Editing a nanobody against a DUF507 family protein

The target is a bacterial DUF507 family protein, possibly a single domain of it. The site is a helical surface rich in charged and polar side chains.

Target: MEKYPEQSIAEKINKIVEETFKMIKDLEENKRIKILGTEEEIKKKLGLMFKKESEKKVEKDKSIWEASVAVREFLENALSEGLLEIQGESSEEKETNHTLLIERIKNNIYKFRSYWQF

Starting nanobody: EVQLQESGGGLVQAGGSLRLSCAASGRTSRIDNMGWFRQAPGKEREFVAEINLKLGNTYYADSVKGRFTISRDNAKNTVYLQMNSLKPEDTAVYYCAAQQGRGLRFEYWGQGTQVTVSS

Structure prediction before any mutation:
């Protein structure tokens, strides 16, 4: 029998990536963001973010990488590559939608972390 | 630029409650998130809770979920940590921290307040 943890990690990453992409689509339906890239491109970047997060849990490192750092890195890359666009009629509305997207993805980082607390 | 002052720490029996406060002063309009961290003797500092000041989203370490509640009063530039059902393992110095705007980490820290939970 193959070792349980690595298969469980990959399955959990795939599950949380699907949930996160569905949440991003919900934000597009509510006109908070626009999806410009393909589902595959965006899911690949989400997968890399959650994989990096899982490696922090296994590493014996004194500092814990904050969820805000992980999400901001993902979002900066996705925006700069033209995969996502923040919507809004004013700079204040765009800032609110940007914060909302960050907080929704951050929630899923914390949800994913809870799988590894023990 | 930003100063954080904790209060409300002390000695409490197991099963008891405490409420910590963190008042922010200085250039507080740029603070996006505030949070609580703790450090027990000989252990690494660990995350406890955080709140987004704009939207009110809250996040907790699994070890405190259901027992601790973070909240905010934006008019007073203050966040609170309500700690219920306290256990001896909650004994630590509790630090308030703030993350500003485009900063990637919690950059501002208070001096800490001691919480001691006796059995």
């Amino acid at each position: 029998m193959e070792k349980y943890p690595e298969q469980s990690i990959a399955e959990k990453i795939n599950k949380i990536v699907e949930e996160t992409f569905k949440m991003i689509k919900d934000l597009e339906e509510n006109k908070r963001i626009k999806i410009l890239g393909t589902e595959e491109e965006i899911k690949k970047k989400l997968g890399l973010m959650f994989k990096k997060e899982s490696e922090k849990k296994v590493e014996k490192d004194k500092s814990i990488w904050e969820a805000s750092v992980a999400v901001r890195e993902f979002l900066e890359n996705a925006l700069s590559e033209g995969l996502l666009e923040i919507q809004g009629e004013s700079s204040e509305e765009k800032e609110t939608n940007h914060t909302l997207l960050i907080e929704r993805i951050k929630n899923n980082i914390y949800k994913f972390r809870s799988y590894w607390q023990f | 630029e930003v100063q954080l002052q904790e209060s409300g720490g002390g000695l409490v029996q197991a099963g008891g409650s405490l409420r910590l406060s963190c008042a922010a002063s200085g250039r507080t309009s740029r603070i996006d998130n505030m949070g609580w961290f703790r450090q027990a003797p000989g252990k690494e500092r660990e995350f406890v809770a955080e709140i987004n000041l704009k939207l009110g989203n809250t996040y907790y370490a699994d070890s405190v979920k259901g027992r601790f509640t973070i909240s905010r009063d934006n008019a007073k530039n203050t966040v609170y940590l309500q700690m219920n059902s306290l256990k001896p393992e909650d004994t630590a110095v509790y630090y308030c921290a703030a993350q500003q705007g485009r900063g990637l980490r919690f950059e501002y820290w208070g001096q800490g307040t001691q919480v001691t939970v006796s059995s």

Numbering runs sequentially along each chain, not by an antibody scheme. Edited residues always belong to the binder, and the residues they touch belong to the target. Every structure and outcome here is a computed prediction, not a laboratory measurement.

1. Q: E50 pairs with target K106 and hydrogen-bonds to Y110, N52 hydrogen-bonds to E103, L55 rests on T99, L100 and E103, and R105 touches V69. Do E50L, N52M, L55Y and R105H make the modelled association less stable?
A: Yes, much less stable, with no reliable pose. Hydrophobic replacements at 50 and 52 may leave the target's charges without partners.

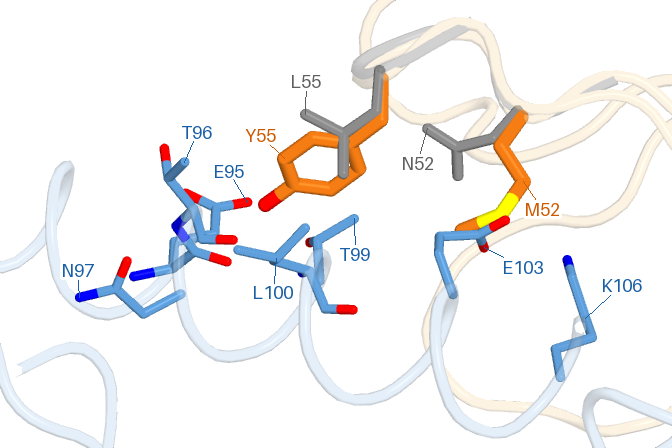
L55Y and N52M overlaid on the earlier pose near target T99, L100 and E103, with old side chains gray, new ones orange and target residues blue. Here and below, any dashes link polar atoms that lie close in one sampled model; the text follows the consensus of the predictions, so the two can differ.

2. Q: N57 lies against target E103, and R105 against V69. Assume N57G and R105F are introduced. Is binding predicted to drop?
A: Yes, it is predicted to drop sharply, and the binder's placement becomes uncertain. Glycine may loosen CDR2, while phenylalanine removes a positive charge near target E66.

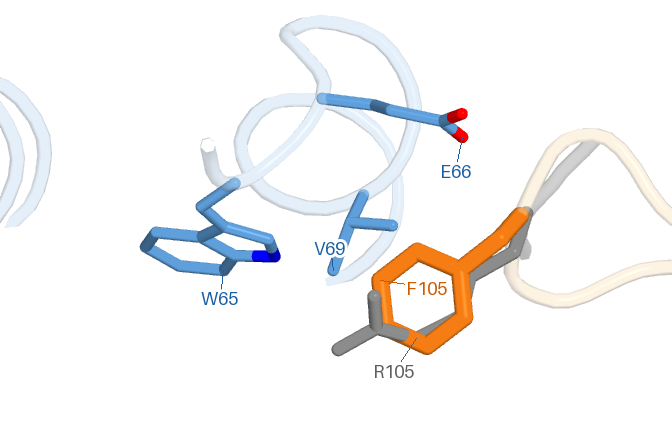
R105F overlaid on the earlier pose near target W65, E66 and V69.

3. Q: Y59 hydrogen-bonds to target E103 and lies along K106, N107 and Y110. L55 touches T99, L100 and E103, L104 touches R72, and R105 touches V69. True or false: L55F, Y59F, L104V and R105T weaken predicted binding.
A: True, it is predicted to be far weaker. No dependable contacts emerge. Losing the Y59 hydroxyl is one plausible cause.

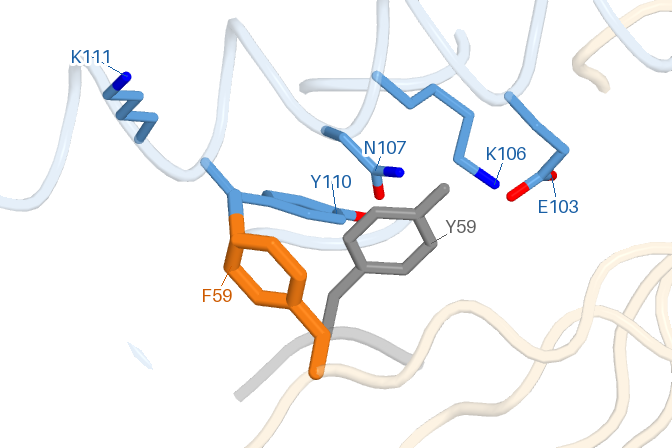
Y59F beside target E103, K106, N107 and Y110.

4. Q: D32 forms a salt bridge with target R72, Y59 bonds to E103, R105 meets V69, and F106 meets E66. I only have budget for variants expected to improve binding. Does D32S with Y59G, R105G and F106Y qualify?
A: It doesn't; predicted binding falls steeply, and the pose is unresolved. The glycines strip away large contacting side chains, which probably compounds the loss of the salt bridge.

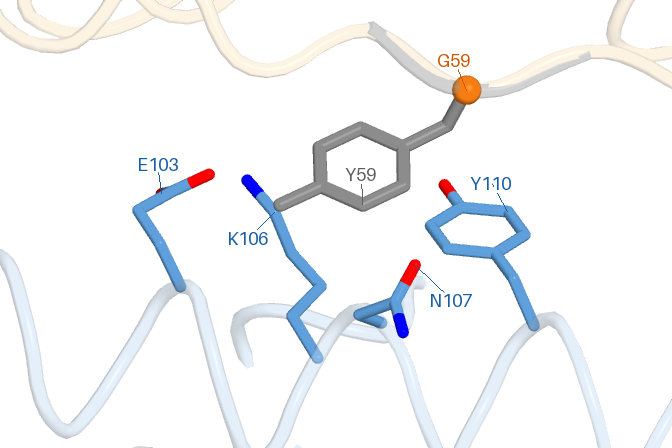
Y59G overlaid on the earlier pose near target E103, K106 and Y110.

5. Q: R102 only grazes target R72, while F106 rests on E66 and bonds to it through the binder's backbone. Do R102T and F106Y make the modelled association less stable?
A: Yes, far less stable. No clear pose remains, and the old contacts do not explain so large a loss.

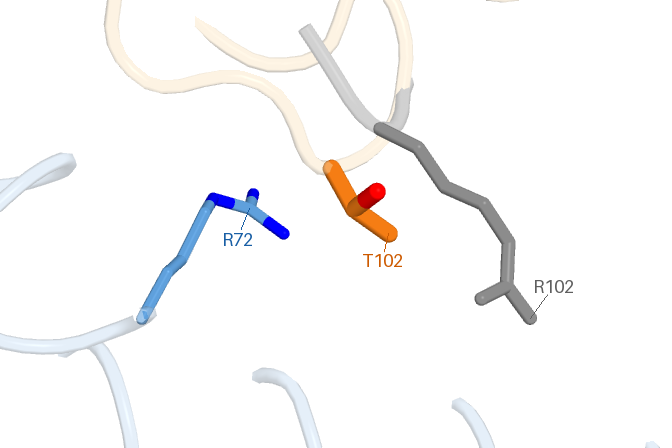
R102T overlaid on the earlier pose near target R72.

6. Q: L55 and Y59 flank target E103, G103 brushes R72, and F106 meets E66. With L55F, Y59G, G103L and F106V, is binding predicted to drop?
A: Yes, it is predicted to drop. The new contacts are uncertain, but removing the Y59 ring plausibly costs packing along the helix.

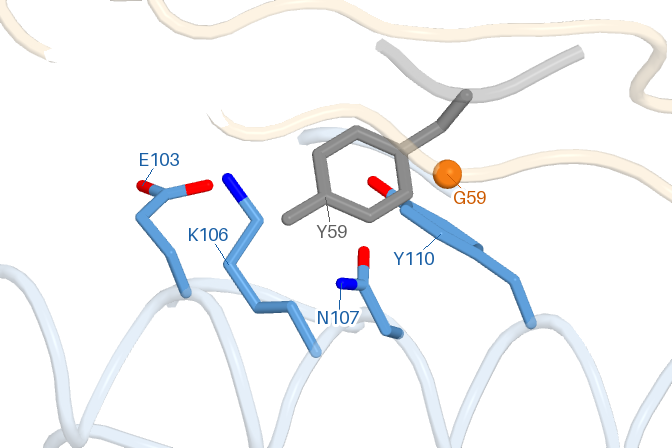
Y59G beside target E103, K106, N107 and Y110.

7. Q: N33 hydrogen-bonds to target K106, K54 to T96 and Y59 to E103, while Q99 skims R72. True or false: N33A, K54H, Y59N and Q99Y weaken predicted binding.
A: True, the prediction is much weaker, without a trustworthy pose. Asparagine may be too short to replace Y59, though no edit is isolated.

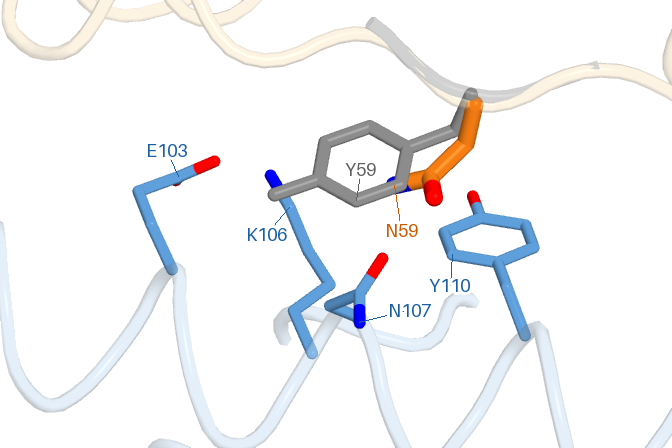
Y59N overlaid on the earlier pose near target E103, K106 and Y110.

8. Q: D32 pairs with target R72, N33 bonds to K106, K54 bonds to T96, and G103 brushes R72. My budget covers only predicted gains. Does D32Y with N33A, K54R and G103S qualify?
A: It qualifies; predicted binding rises greatly, and these edits enter the running best. Y32 lies across target T99, I102 and E103 and hydrogen-bonds to E103. R54 keeps the T96 bond, contacts E95 and T99, and forms a salt bridge with E92. The S103 backbone bonds to R72, while A33 makes no steady contact. Elsewhere, binder R102 pairs with target E95 and touches H98, and L104 reaches S68, while F47 loses Y110 and G101 loses its bond to R72. The aromatic ring and arginine's longer reach probably cover this acidic helix better, but the gain belongs to the whole set.

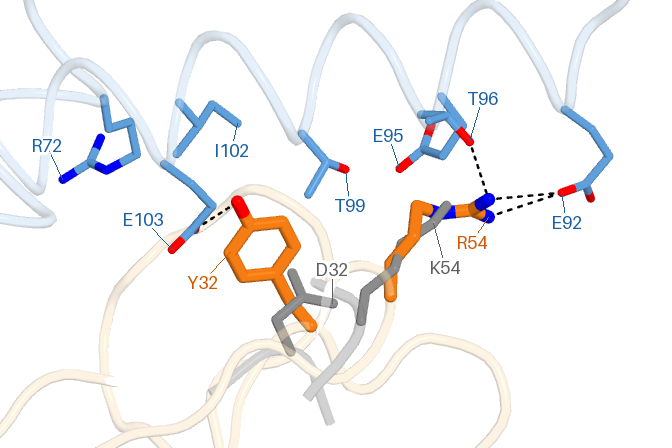
K54R and D32Y among target R72, E92, T96, T99, I102 and E103.

9. Q: Y32, N52 and Y59 all touch target E103, and R105 sits near the like-charged R72. Do Y32H, N52D, Y59S and R105A make the modelled association less stable?
A: Yes, much less stable, and no firm pose emerges. Aspartate at 52 may repel E103, while the smaller residues at 32 and 59 offer less packing surface.

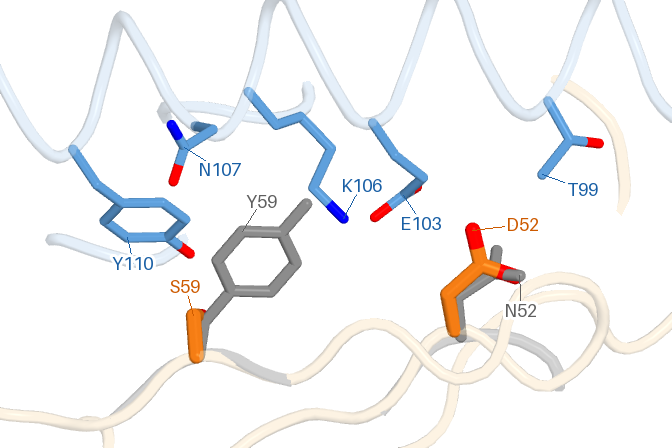
Y59S and N52D overlaid on the earlier pose near target T99, E103 and K106.

10. Q: E50 pairs with target K106, Y59 bonds to E103, the S103 backbone bonds to R72, and L104 touches S68, R72 and I102. Assume E50D, Y59F, S103N and L104P are introduced. Is binding predicted to drop?
A: Yes, a large drop is predicted, leaving the contacts undefined. Aspartate may fall short of K106, phenylalanine lacks the bonding hydroxyl, and proline could distort CDR3.

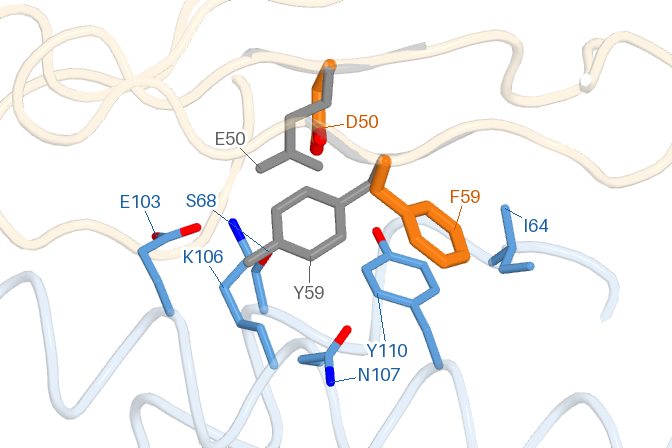
Y59F and E50D overlaid on the earlier pose near target E103, K106 and Y110.

11. Q: N52 rests against target E103, and T58 has no lasting target contact. True or false: N52S and T58I weaken predicted binding.
A: True, it is predicted to be far weaker, with no settled placement. Serine may fit E103 less closely, or isoleucine may disturb CDR2 indirectly.

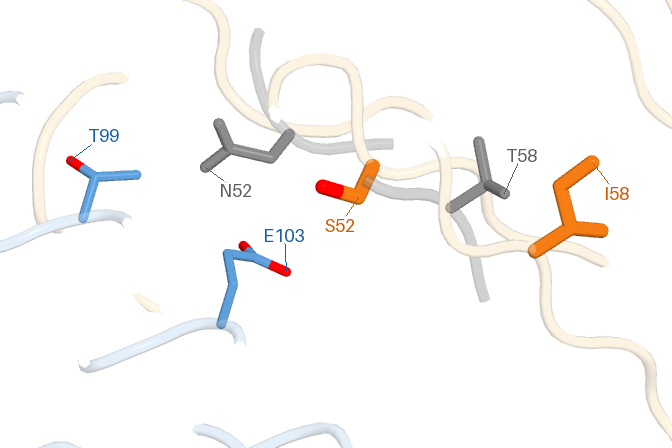
N52S and T58I with target T99 and E103.

12. Q: Y32 covers target T99 and I102 and bonds to E103, while L55 covers T99 and L100. If I can afford only predicted improvements, does Y32F with L55V qualify?
A: It doesn't; predicted binding falls a long way, and the pose is unreliable. These edits remove only a hydroxyl and a carbon, suggesting that at least one position needs a close fit.

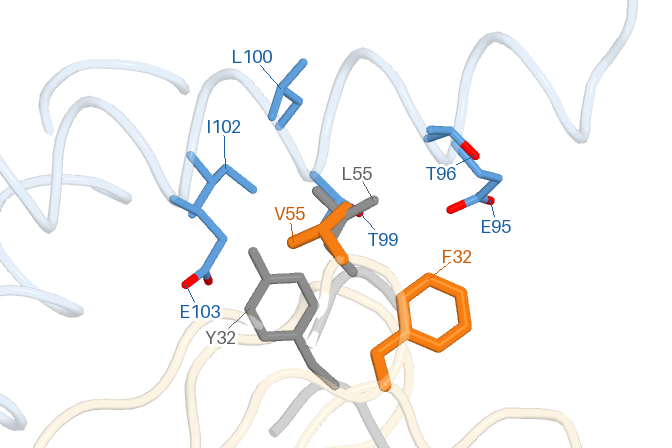
L55V and Y32F beside target T99, L100, I102 and E103.

13. Q: R102 forms a salt bridge with target E95 and touches H98, while F106 rests on W65. Do R102P and F106Y make the modelled association less stable?
A: No, the modelled association becomes more stable, and both edits join the running best. P102 only grazes target R72, and Y106 scarcely meets W65. Binder Q99 gains a hydrogen bond to target S68, while L104 loses I102. These contacts do not readily explain the gain. Proline may hold CDR3 in a useful shape. F106Y also appears in the losses of steps 4 and 5, with different companions, so its contribution is unclear.

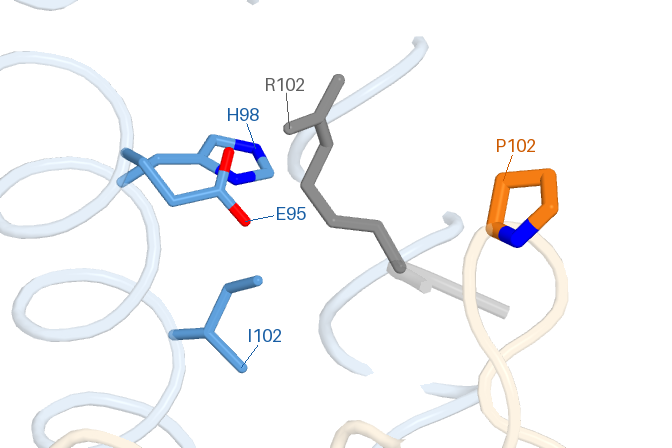
R102P with target E95, H98 and I102.

14. Q: Y59 bonds to the side chain and backbone of target E103, and L104 lies against S68 and R72. With Y59E and L104V, is binding predicted to drop?
A: Yes, it is predicted to drop steeply, with no dependable pose. Glutamate probably repels E103, and valine shortens the reach of position 104.

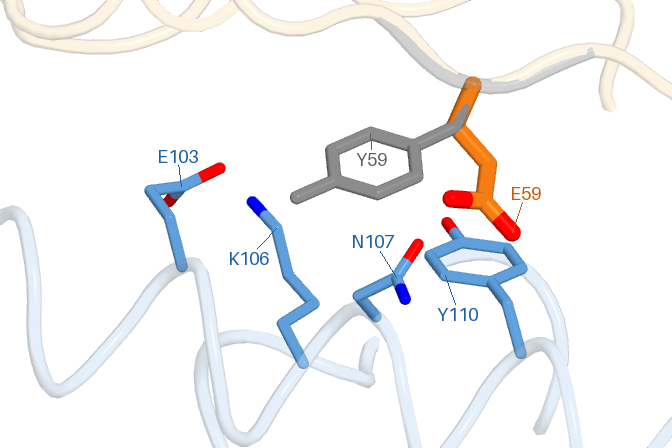
Y59E overlaid on the earlier pose near target E103, K106 and Y110.

15. Q: Y32 covers target T99, I102 and E103, while R105 now pairs with E66, touches V69 and sits near R72. True or false: Y32V and R105Y weaken predicted binding.
A: True, the prediction is much weaker, and the new contacts cannot be trusted. Losing the ring at 32 and the salt bridge at 105 likely outweighs any relief of repulsion from R72.

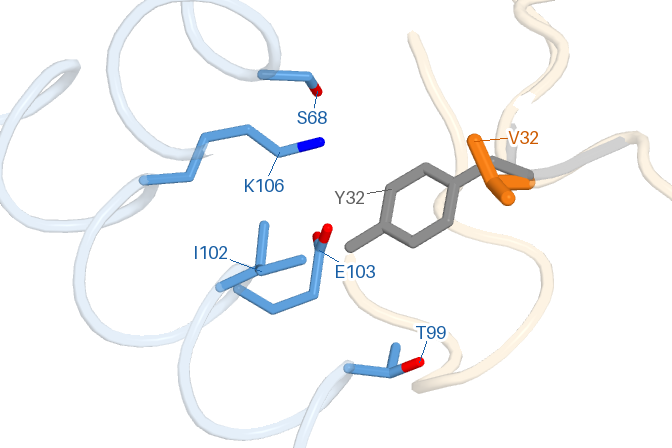
Y32V overlaid on the earlier pose near target T99, I102 and E103.

16. Q: Y32 bonds to target E103, R54 pairs with E92, P102 grazes R72, and the S103 backbone bonds to R72. On a budget for predicted gains alone, does Y32D with R54K, P102K and S103R qualify?
A: It doesn't; predicted binding goes far down, without a clear pose. Restoring the starting residues at 32 and 54 probably undoes contacts from step 8, and the new positive charges in CDR3 may repel R72.

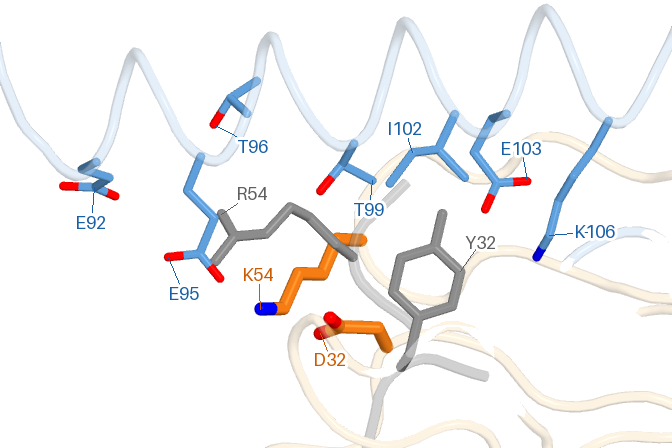
Y32D and R54K among target E92, E95, T96, T99 and E103.

17. Q: Y32 and Y59 bond to target E103, R54 pairs with E92, and L104 touches S68 and R72. Do Y32F, R54Y, Y59N and L104I make the modelled association less stable?
A: Yes, far less stable, and the placement is uncertain. The likely costs are the hydroxyls facing E103 and the charge facing E92.

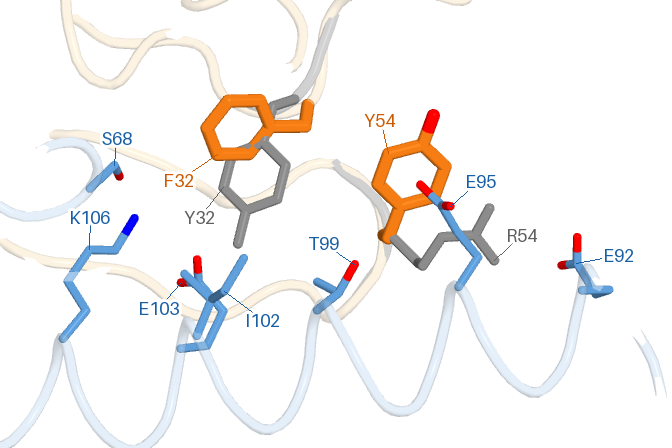
Y32F and R54Y overlaid on the earlier pose near target E92, T99 and E103.

18. Q: N52 and Y59 bond to target E103, L55 covers T99 and L100, and Y106 brushes W65. Assume N52G, L55Y, Y59V and Y106S are introduced. Is binding predicted to drop?
A: Yes, a large drop is predicted, with no convincing pose. Neither glycine nor valine offers a side-chain hydrogen bond, which probably loosens the hold of CDR2 on E103.

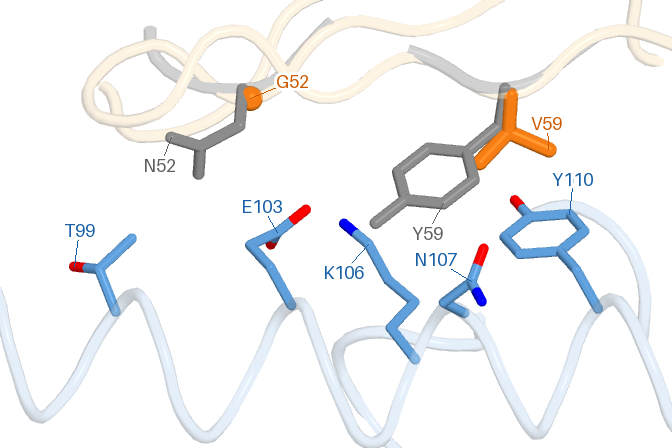
Y59V and N52G overlaid on the earlier pose near target E103, K106 and Y110.

19. Q: N52 and Y59 bond to target E103, and Y59 also lines K106, N107 and Y110. True or false: N52K and Y59Q weaken predicted binding.
A: True, it is predicted to be far weaker, and the contacts are unresolved. Lysine complements E103 in charge but may be too long here, and glutamine lacks tyrosine's broad ring.

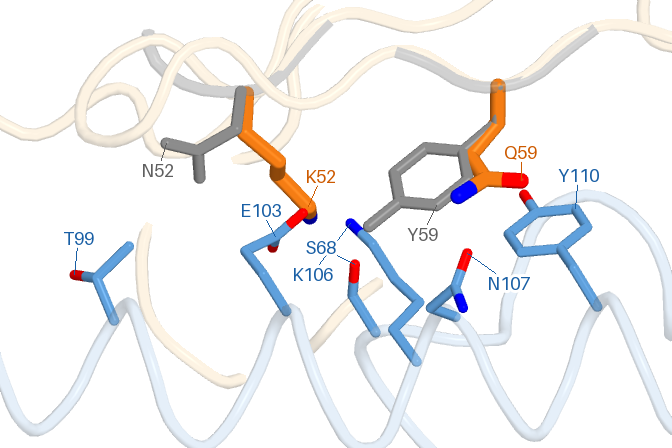
Y59Q and N52K overlaid on the earlier pose near target E103, K106 and Y110.

The best design overall comes from step 13 and carries D32Y, N33A, K54R, R102P, G103S and F106Y. It is predicted to bind far better than the start, with moderate confidence in the modelled interface.

Final nanobody: EVQLQESGGGLVQAGGSLRLSCAASGRTSRIYAMGWFRQAPGKEREFVAEINLRLGNTYYADSVKGRFTISRDNAKNTVYLQMNSLKPEDTAVYYCAAQQGPSLRYEYWGQGTQVTVSS

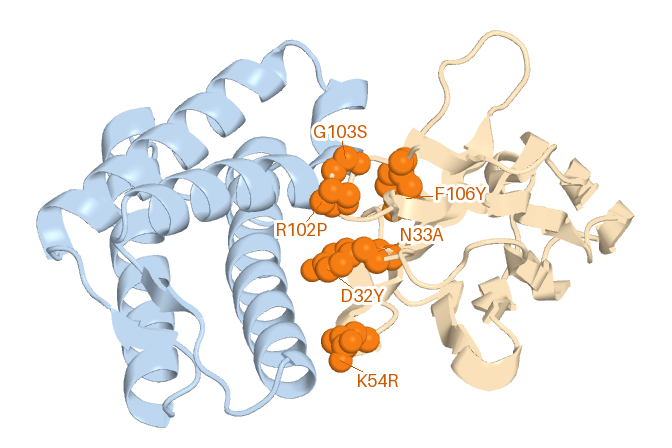
The whole final complex, with the target pale blue, the binder pale orange and side chains that differ from the start as orange spheres.

What does this target want from a binder? The predictions favor neutral hydrogen-bonding side chains around target E103: tyrosines at binder positions 32 and 59, whose rings also lie along the helix, and asparagine at 52. Binder N57 rests on E103 too, and L55 covers target T99 and L100. Around this center they favor complementary charges, with binder R54 facing target E92, E50 facing K106, and R105 facing E66.

In CDR3, the favored design has proline at 102, glutamine at 99 bonding to target S68, the backbone at 103 bonding to R72, and leucine at 104 against both. Binder framework residues F37 and F47 add aromatic contacts with target W65 and Y110.

The predictions disfavor removing the ring or hydroxyl at 32 or 59, placing acidic residues beside target E103, resizing binder N52, L55 or L104, and giving up the charges at 50, 54 or 105. Every step changes several residues, so these preferences are inferred from combinations.